Side-chain changes in a nanobody designed against a bacterial branched-chain-amino-acid aminotransferase

The target is a bacterial branched-chain-amino-acid aminotransferase, with the sequence MHVMVAAWEWGAYLGDDGINKGIRIRVSSFTRHHVNATMCRAKANGNYMNSMMALQEALHDGYDEALLLDANGFVMEGSGENIFIVRDGVLHTPDLTSALDGITRKTVIELAGEIGVPVVERRITRDEIYIADEAFFTGTAAEVTPIREVDNRQIGSGSRGPITERLQKMYFDQVHGRRETRPEWLAYV

The starting nanobody, numbered sequentially rather than by an antibody scheme, is QVQLVETGGGLVQPGGSLRLSCAASGFTGRIEFIGWARQVPGKGLEWVSYIQRDGTIFYQDSVKGRFTISRDNAKSTVYLQMNSLKPEDTAVYYCATLSIDDYTGRPTLSWGQGTQVTVSS

Here is the predicted structure of the unmutated complex.
Amino acid sequence: MHVMVAAWEWGAYLGDDGINKGIRIRVSSFTRHHVNATMCRAKANGNYMNSMMALQEALHDGYDEALLLDANGFVMEGSGENIFIVRDGVLHTPDLTSALDGITRKTVIELAGEIGVPVVERRITRDEIYIADEAFFTGTAAEVTPIREVDNRQIGSGSRGPITERLQKMYFDQVHGRRETRPEWLAYV
Amino acid sequence: QVQLVETGGGLVQPGGSLRLSCAASGFTGRIEFIGWARQVPGKGLEWVSYIQRDGTIFYQDSVKGRFTISRDNAKSTVYLQMNSLKPEDTAVYYCATLSIDDYTGRPTLSWGQGTQVTVSS
Repeated sequence: MHVMVAAWEWGAYLGDDGINKGIRIRVSSFTRHHVNATMCRAKANGNYMNSMMALQEALHDGYDEALLLDANGFVMEGSGENIFIVRDGVLHTPDLTSALDGITRKTVIELAGEIGVPVVERRITRDEIYIADEAFFTGTAAEVTPIREVDNRQIGSGSRGPITERLQKMYFDQVHGRRETRPEWLAYV
Repeated sequence: QVQLVETGGGLVQPGGSLRLSCAASGFTGRIEFIGWARQVPGKGLEWVSYIQRDGTIFYQDSVKGRFTISRDNAKSTVYLQMNSLKPEDTAVYYCATLSIDDYTGRPTLSWGQGTQVTVSS
């Protein structure tokens, strides 16, 4: 499966309103733990199980996805996604001591630099999510997915914000390429 | 408390040059970036140019090749040399910096009061 097919499947799951307006997420009661390279398999399996339970918790409560915190209450990531927030024209994301360094995360940071949006990698508290101007998830399947609501609190305008929209379009164009000029090298399943 | 004082604005003819200066003081914590944003009449704020902590410099596409940002760390001053000015460069220019408190991790985005740049015949 190519990245284009994954993006279509994500859109079909969330619907056009989910991709264009954003999704509703819930901060999970399950936490995520940092795992170094020498930690045993049981601790790594615990983070996988916590992500699965966090997602099920959110889905059962009528949300689209979960947001996990660490034991100290700092924002980490979604169940399989990295999070970004926009505040006052600056893009913020948890640093690598807080979240895994996803491939889509790296790409979005590079794209933000191209359009002149400063990016700051730092610890982010839960309350900063609620007051953000925009928020979005990144991931291989999610690509760039806007967040319109967290814990029944509207984020910004309650729909995809302008920086999110621009990054989403840039990411889509970079990953999927222009099909009308070279269809034979694009794979479809 | 971070204080930023801009100087160097004014009226200039199209094709002219101006040099903006921003004297910075009162830093606490880690500086993530420092630079310039502008408020163009009828538009929101937009980033013009800034220097990041690692030394990386950004320029907005509309000013690349015409504007040059620099800093003098000994004087705690950042400069914006603006050449080949156009009427569309008319704006209030703000010096801005973002710092991260070392203990709390909280960001503070600090702004100067702004300096008017007017490019007209």

All structures and binding effects here are model predictions, and experiments might show otherwise.

The first step, F58Y, adds a hydroxyl to the binder's CDR2 residue Phe58, which rests against the target's Ile115 and Gly116. Predicted binding after F58Y is about the same. Tyr58 touches only Gly116, and the hydroxyl finds no partner on the target. The starting design remains the baseline, the best design so far.

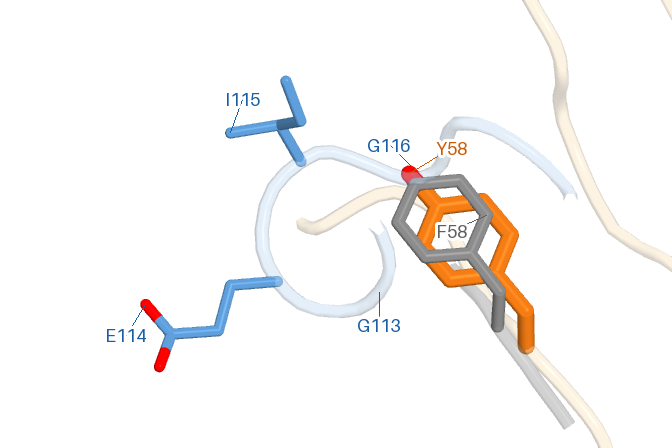
F58Y beside target residues Gly113 to Gly116, with the old side chain gray, the new one orange and the target blue. The close-ups each come from a single predicted structure, whose polar contacts are dashed; the text goes by what most predictions agree on, which may be fewer bonds.

The next step is F33E/Y50Q/F58L. In the binder, Phe33 of CDR1 lies on the target's Val90 and Pro118, Tyr50 of CDR2 on Gly116 and Pro118, and Phe58 on Ile115 and Gly116. Once these mutations are introduced, the modelled interaction weakens greatly. No reliable bound structure emerges, and the baseline stands. Removing three rings and bringing a charge to a nonpolar patch probably costs too much packing, although no single mutation can be blamed.

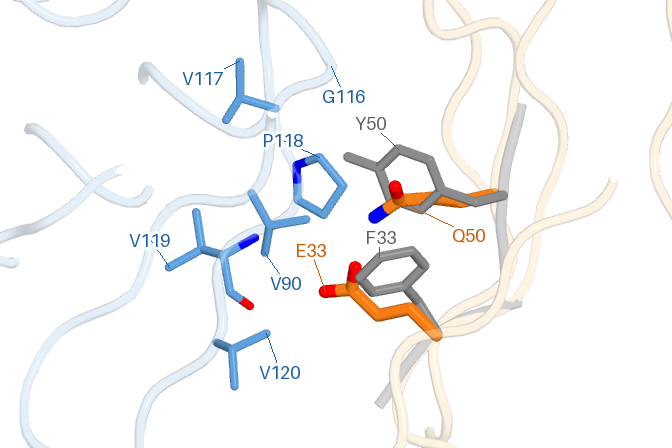
F33E and Y50Q, overlaid on the baseline pose, with target Val90 and Gly116 to Val120.

G105F places a ring in CDR3, where Gly105 only grazes the target's Arg122 and Arg123. With G105F, predicted binding goes up. Phe105 reaches the target's Phe74, and the binder's Ile100 now settles against Arg122. The added contact surface plausibly explains the gain, and this design becomes the baseline.

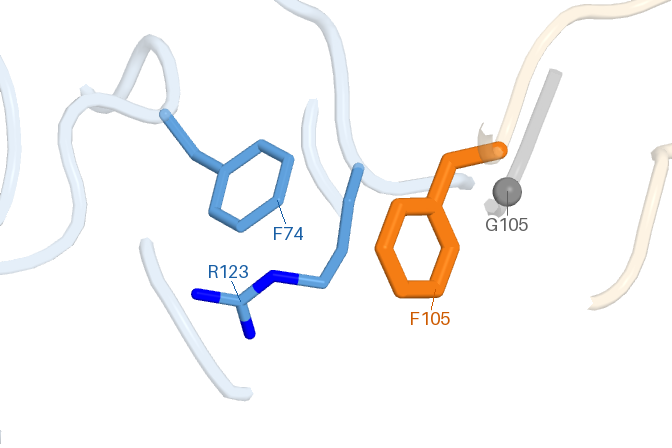
G105F with target Phe74 and Arg123.

P107L replaces the CDR3 proline that sits against His92 and Arg122 on the target's strands. The mutation severely compromises predicted affinity. The variant cannot be placed with confidence and is discarded. Proline both supplies a compact surface and restrains the backbone, and leucine may fail in either role.

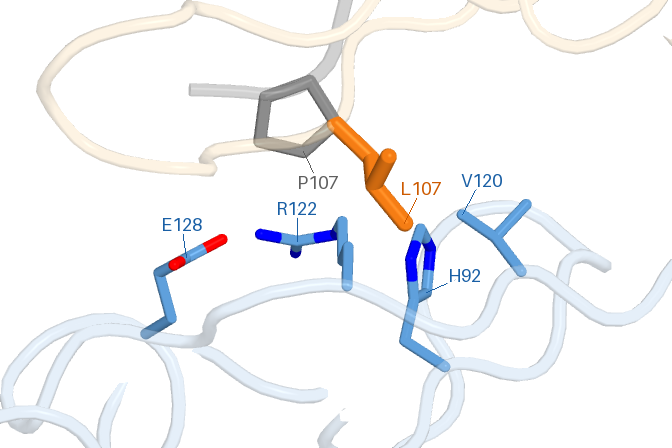
P107L, overlaid on the baseline pose, with target His92, Val120, Arg122 and Glu128.

Q52F alters Gln52 of CDR2, which lightly brushes the target's Val119. Predicted binding after Q52F is much weaker. No dependable pose is found, so glutamine stays. A rigid ring may fit poorly beside this strand, where a flexible polar chain can adjust.

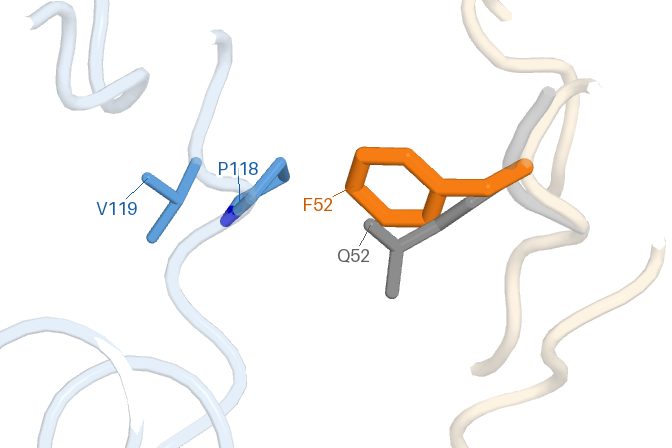
Q52F, overlaid on the baseline pose, with target Pro118 and Val119.

L109V shortens Leu109 of CDR3, which makes only glancing contact with the target's Asp88 and Val90. Once valine is introduced, the computed interaction weakens sharply. The bound arrangement becomes uncertain, and the mutation is dropped. Such slight contacts do not explain the loss, though leucine may help support the shape of CDR3.

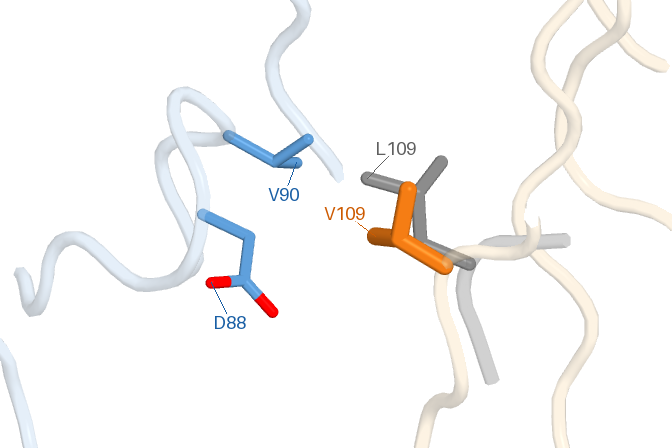
L109V with target Asp88 and Val90.

Q52K returns to the binder's Gln52 and its faint contact with the target's Val119. With lysine here, predicted binding goes up. Lys52 also just brushes Val119, so the contacts do not account for the gain, but a flexible chain with a polar tip appears to suit the site better than a ring. Q52K joins G105F in the baseline.

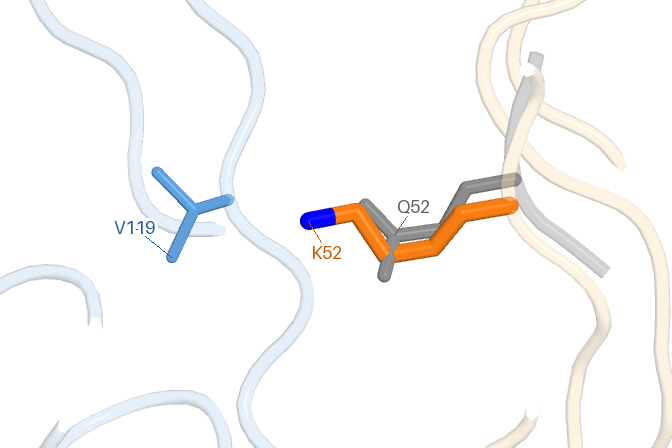
Q52K with target Val119.

D102Y changes Asp102, a CDR3 residue with no lasting contact with the target. The mutation compromises predicted affinity. Tyr102 makes no stable contact either, so any effect is presumably indirect, perhaps through loop conformation or charge. Aspartate is retained.

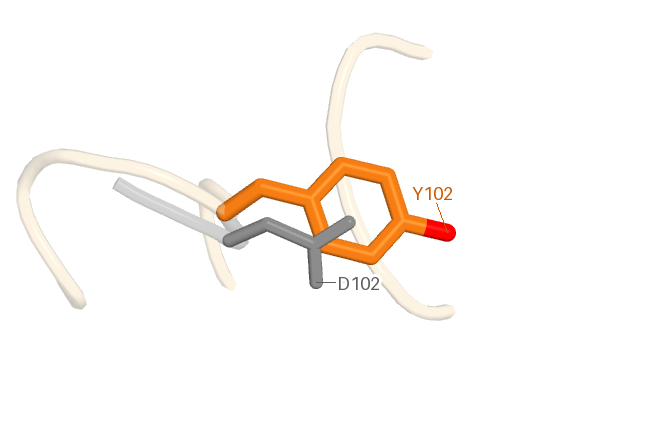
D102Y, with no target residue near enough to be drawn.

F58Y is now tried on the current baseline, in which Phe58 touches only the target's Gly116. Predicted binding after F58Y is essentially unchanged. Tyr58 contacts Ile115 as well, but the extra contact brings no evident benefit, and the baseline is kept.

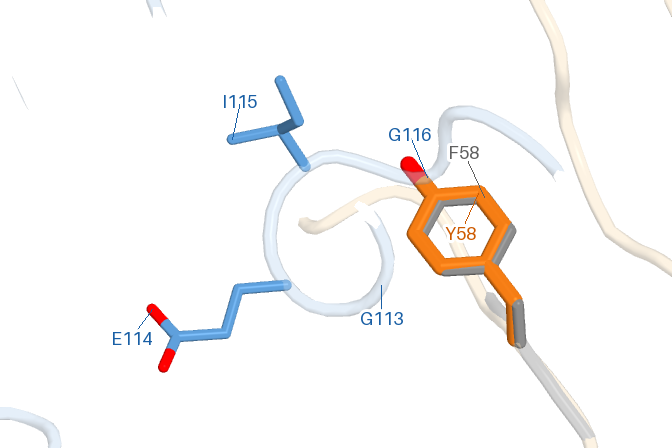
F58Y with target Gly113, Glu114, Ile115 and Gly116.

F58S takes the same binder ring away from the target's Gly116. Once serine is introduced, the modelled interaction persists largely unaltered. Ser58 hydrogen-bonds to the backbone of Gly113 in the target's helix. Nearby, the binder's framework Trp47 gains contact with Val90, while Tyr50 lies against Val117 and bonds to its backbone. These adjustments may offset the missing ring, but the mutation is not adopted.

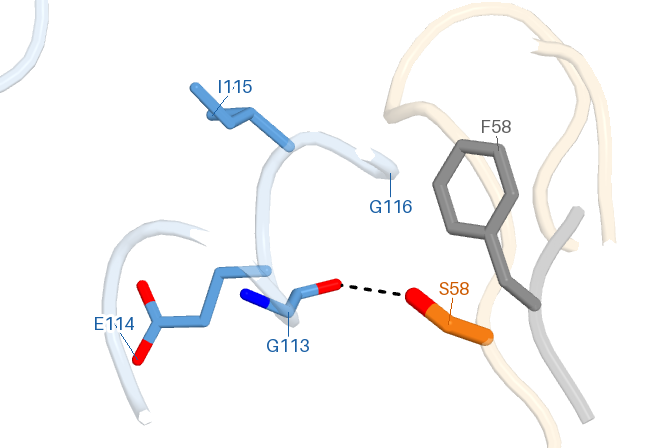
F58S with target Gly113 to Gly116.

L98I moves the branch point of Leu98, a CDR3 residue lying on the target's Val90 and Val120. With L98I, predicted binding goes down steeply. No credible complex is obtained, and leucine stays. Because the two residues match in size and are both nonpolar, shape probably matters here, either against the valines or within the loop.

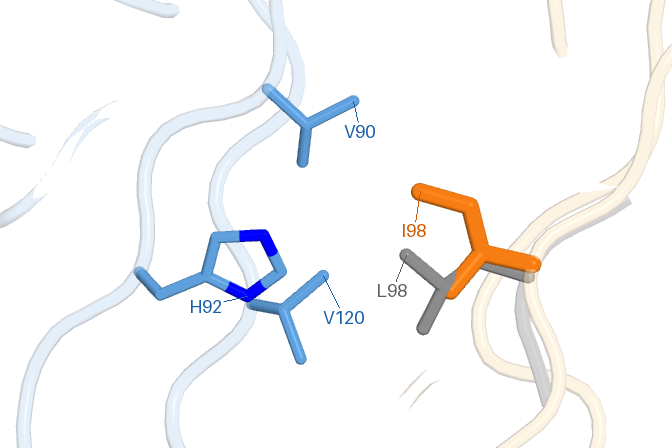
L98I with target Val90, His92 and Val120.

The next step combines I31V/D102Y/F105S. The binder's Ile31, in CDR1, and Asp102 have no persistent target contacts, while Phe105 lies against the target's Phe74 and Arg123. Together the mutations compromise predicted affinity. Val31 and Tyr102 remain out of steady contact, and Ser105 only skims Arg122 and Arg123. Losing the ring may contribute, but D102Y is unfavorable on its own and could explain the decline. None of the three is carried forward.

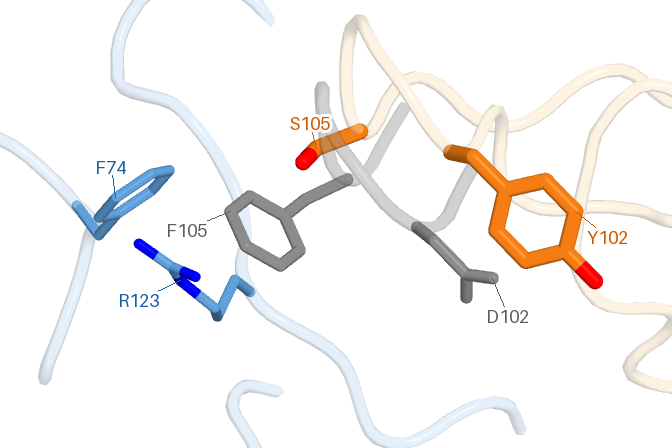
F105S and D102Y with target Phe74 and Arg123.

F58I puts a branched aliphatic chain in place of the binder ring that touches the target's Gly116. Predicted binding after F58I is about the same. Ile58 rests on Gly113 instead, and the binder's Asp61 comes near the like-charged Glu114 of the target. Position 58 appears tolerant of quite different side chains, and the baseline does not change.

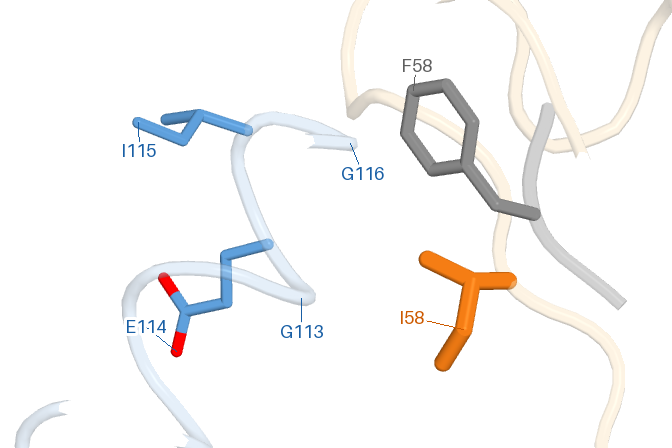
F58I with target Gly113 to Gly116.

Y50S shrinks the binder's Tyr50, which covers the target's Pro118 and, in this baseline, hydrogen-bonds to the backbone of Gly116. Once Y50S is introduced, the computed interaction weakens. Ser50 scarcely reaches Pro118, and the binder's Phe58 shifts from Gly116 to Gly113. Trp47 gains contact with the target's Val90 and Lys52 bonds to the Val119 backbone, but these apparently cannot replace a ring that both covers proline and carries a hydroxyl to the loop. Tyrosine is kept.

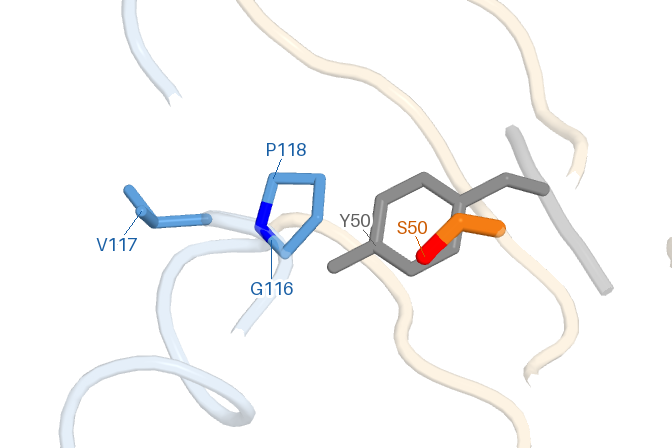
Y50S with target Gly116, Val117 and Pro118.

In E32D/I57P/F105S, the binder residues replaced are Glu32 of CDR1, which lies on the target's Val120, Ile57 of CDR2, which has no steady contact, and Phe105, which meets Phe74 and Arg123. With this combination, predicted binding goes up. Asp32 stays on Val120, and Pro57 makes no lasting contact. Ser105 rests on Arg123 and forms a backbone hydrogen bond with Arg122. The binder's Tyr50 now touches Val117 and bonds to its backbone, Lys52 bonds to the Val119 backbone, and Phe58 leaves Gly116. The new hydrogen bonds may underlie the gain, and proline may stiffen CDR2, but the individual contributions cannot be separated. All three mutations enter the baseline.

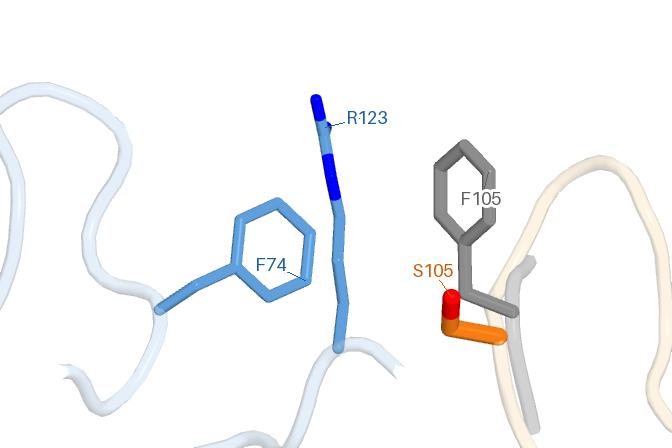
F105S with target Phe74 and Arg123.

L98R introduces a charge where the binder's Leu98 meets the target's Val90 and Val120. The mutation severely compromises predicted affinity. No trustworthy pose results, and the baseline holds. A long, charged chain probably suits these valines poorly, and together with L98I this points to a need for both leucine's shape and its nonpolar character.

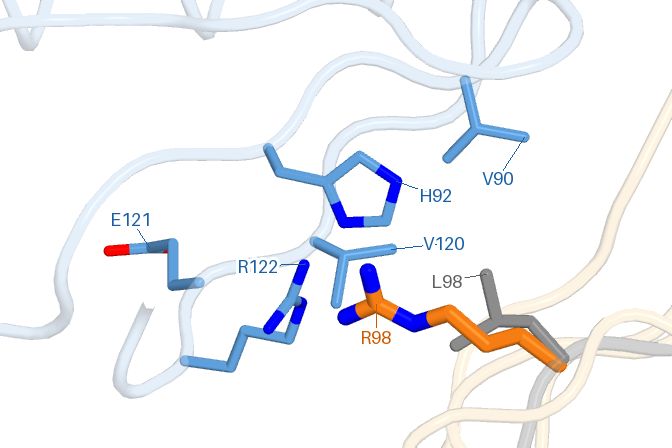
L98R, overlaid on the baseline pose, with target Val90, His92, Val120, Glu121 and Arg122.

The best design overall carries E32D/Q52K/I57P/G105S relative to the start. It is predicted to bind far better than the starting nanobody, although its modelled interface is only moderately confident. Its sequence is QVQLVETGGGLVQPGGSLRLSCAASGFTGRIDFIGWARQVPGKGLEWVSYIKRDGTPFYQDSVKGRFTISRDNAKSTVYLQMNSLKPEDTAVYYCATLSIDDYTSRPTLSWGQGTQVTVSS

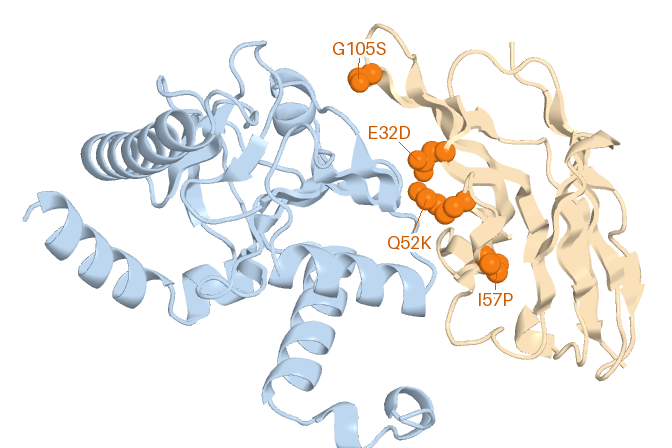
The final complex, with the target pale blue, the binder pale orange and side chains that differ from the start as orange spheres.

The predictions favor a binder that covers the target's nonpolar Val90, Pro118 and Val120 with closely fitted side chains, here Leu98 and the rings of Phe33, Trp47 and Tyr50. Around this patch they favor hydrogen bonds to exposed target backbone, from Trp47 to Gly89, Tyr50 to Val117, Lys52 to Val119 and framework Lys64 to Glu114. In CDR3, Pro107 fits against the target's His92 and Arg122, Ile100 also meets Arg122, and Arg106 forms a salt bridge with Asp127. Of these, Phe33, Trp47, Lys64, Ile100 and Arg106 are never varied alone, so their importance is inferred from contacts.

Binder position 58 accepts aromatic, aliphatic or small polar residues. Position 105 can use phenylalanine to reach the target's Phe74, or serine when accompanied by Asp32 and Pro57. The predictions disfavor a ring at binder position 52, serine at 50, isoleucine or arginine at 98, leucine at 107 and the joint removal of the rings at 33, 50 and 58. They also favor keeping Asp102 and Leu109, even though these residues make little or no contact with the target.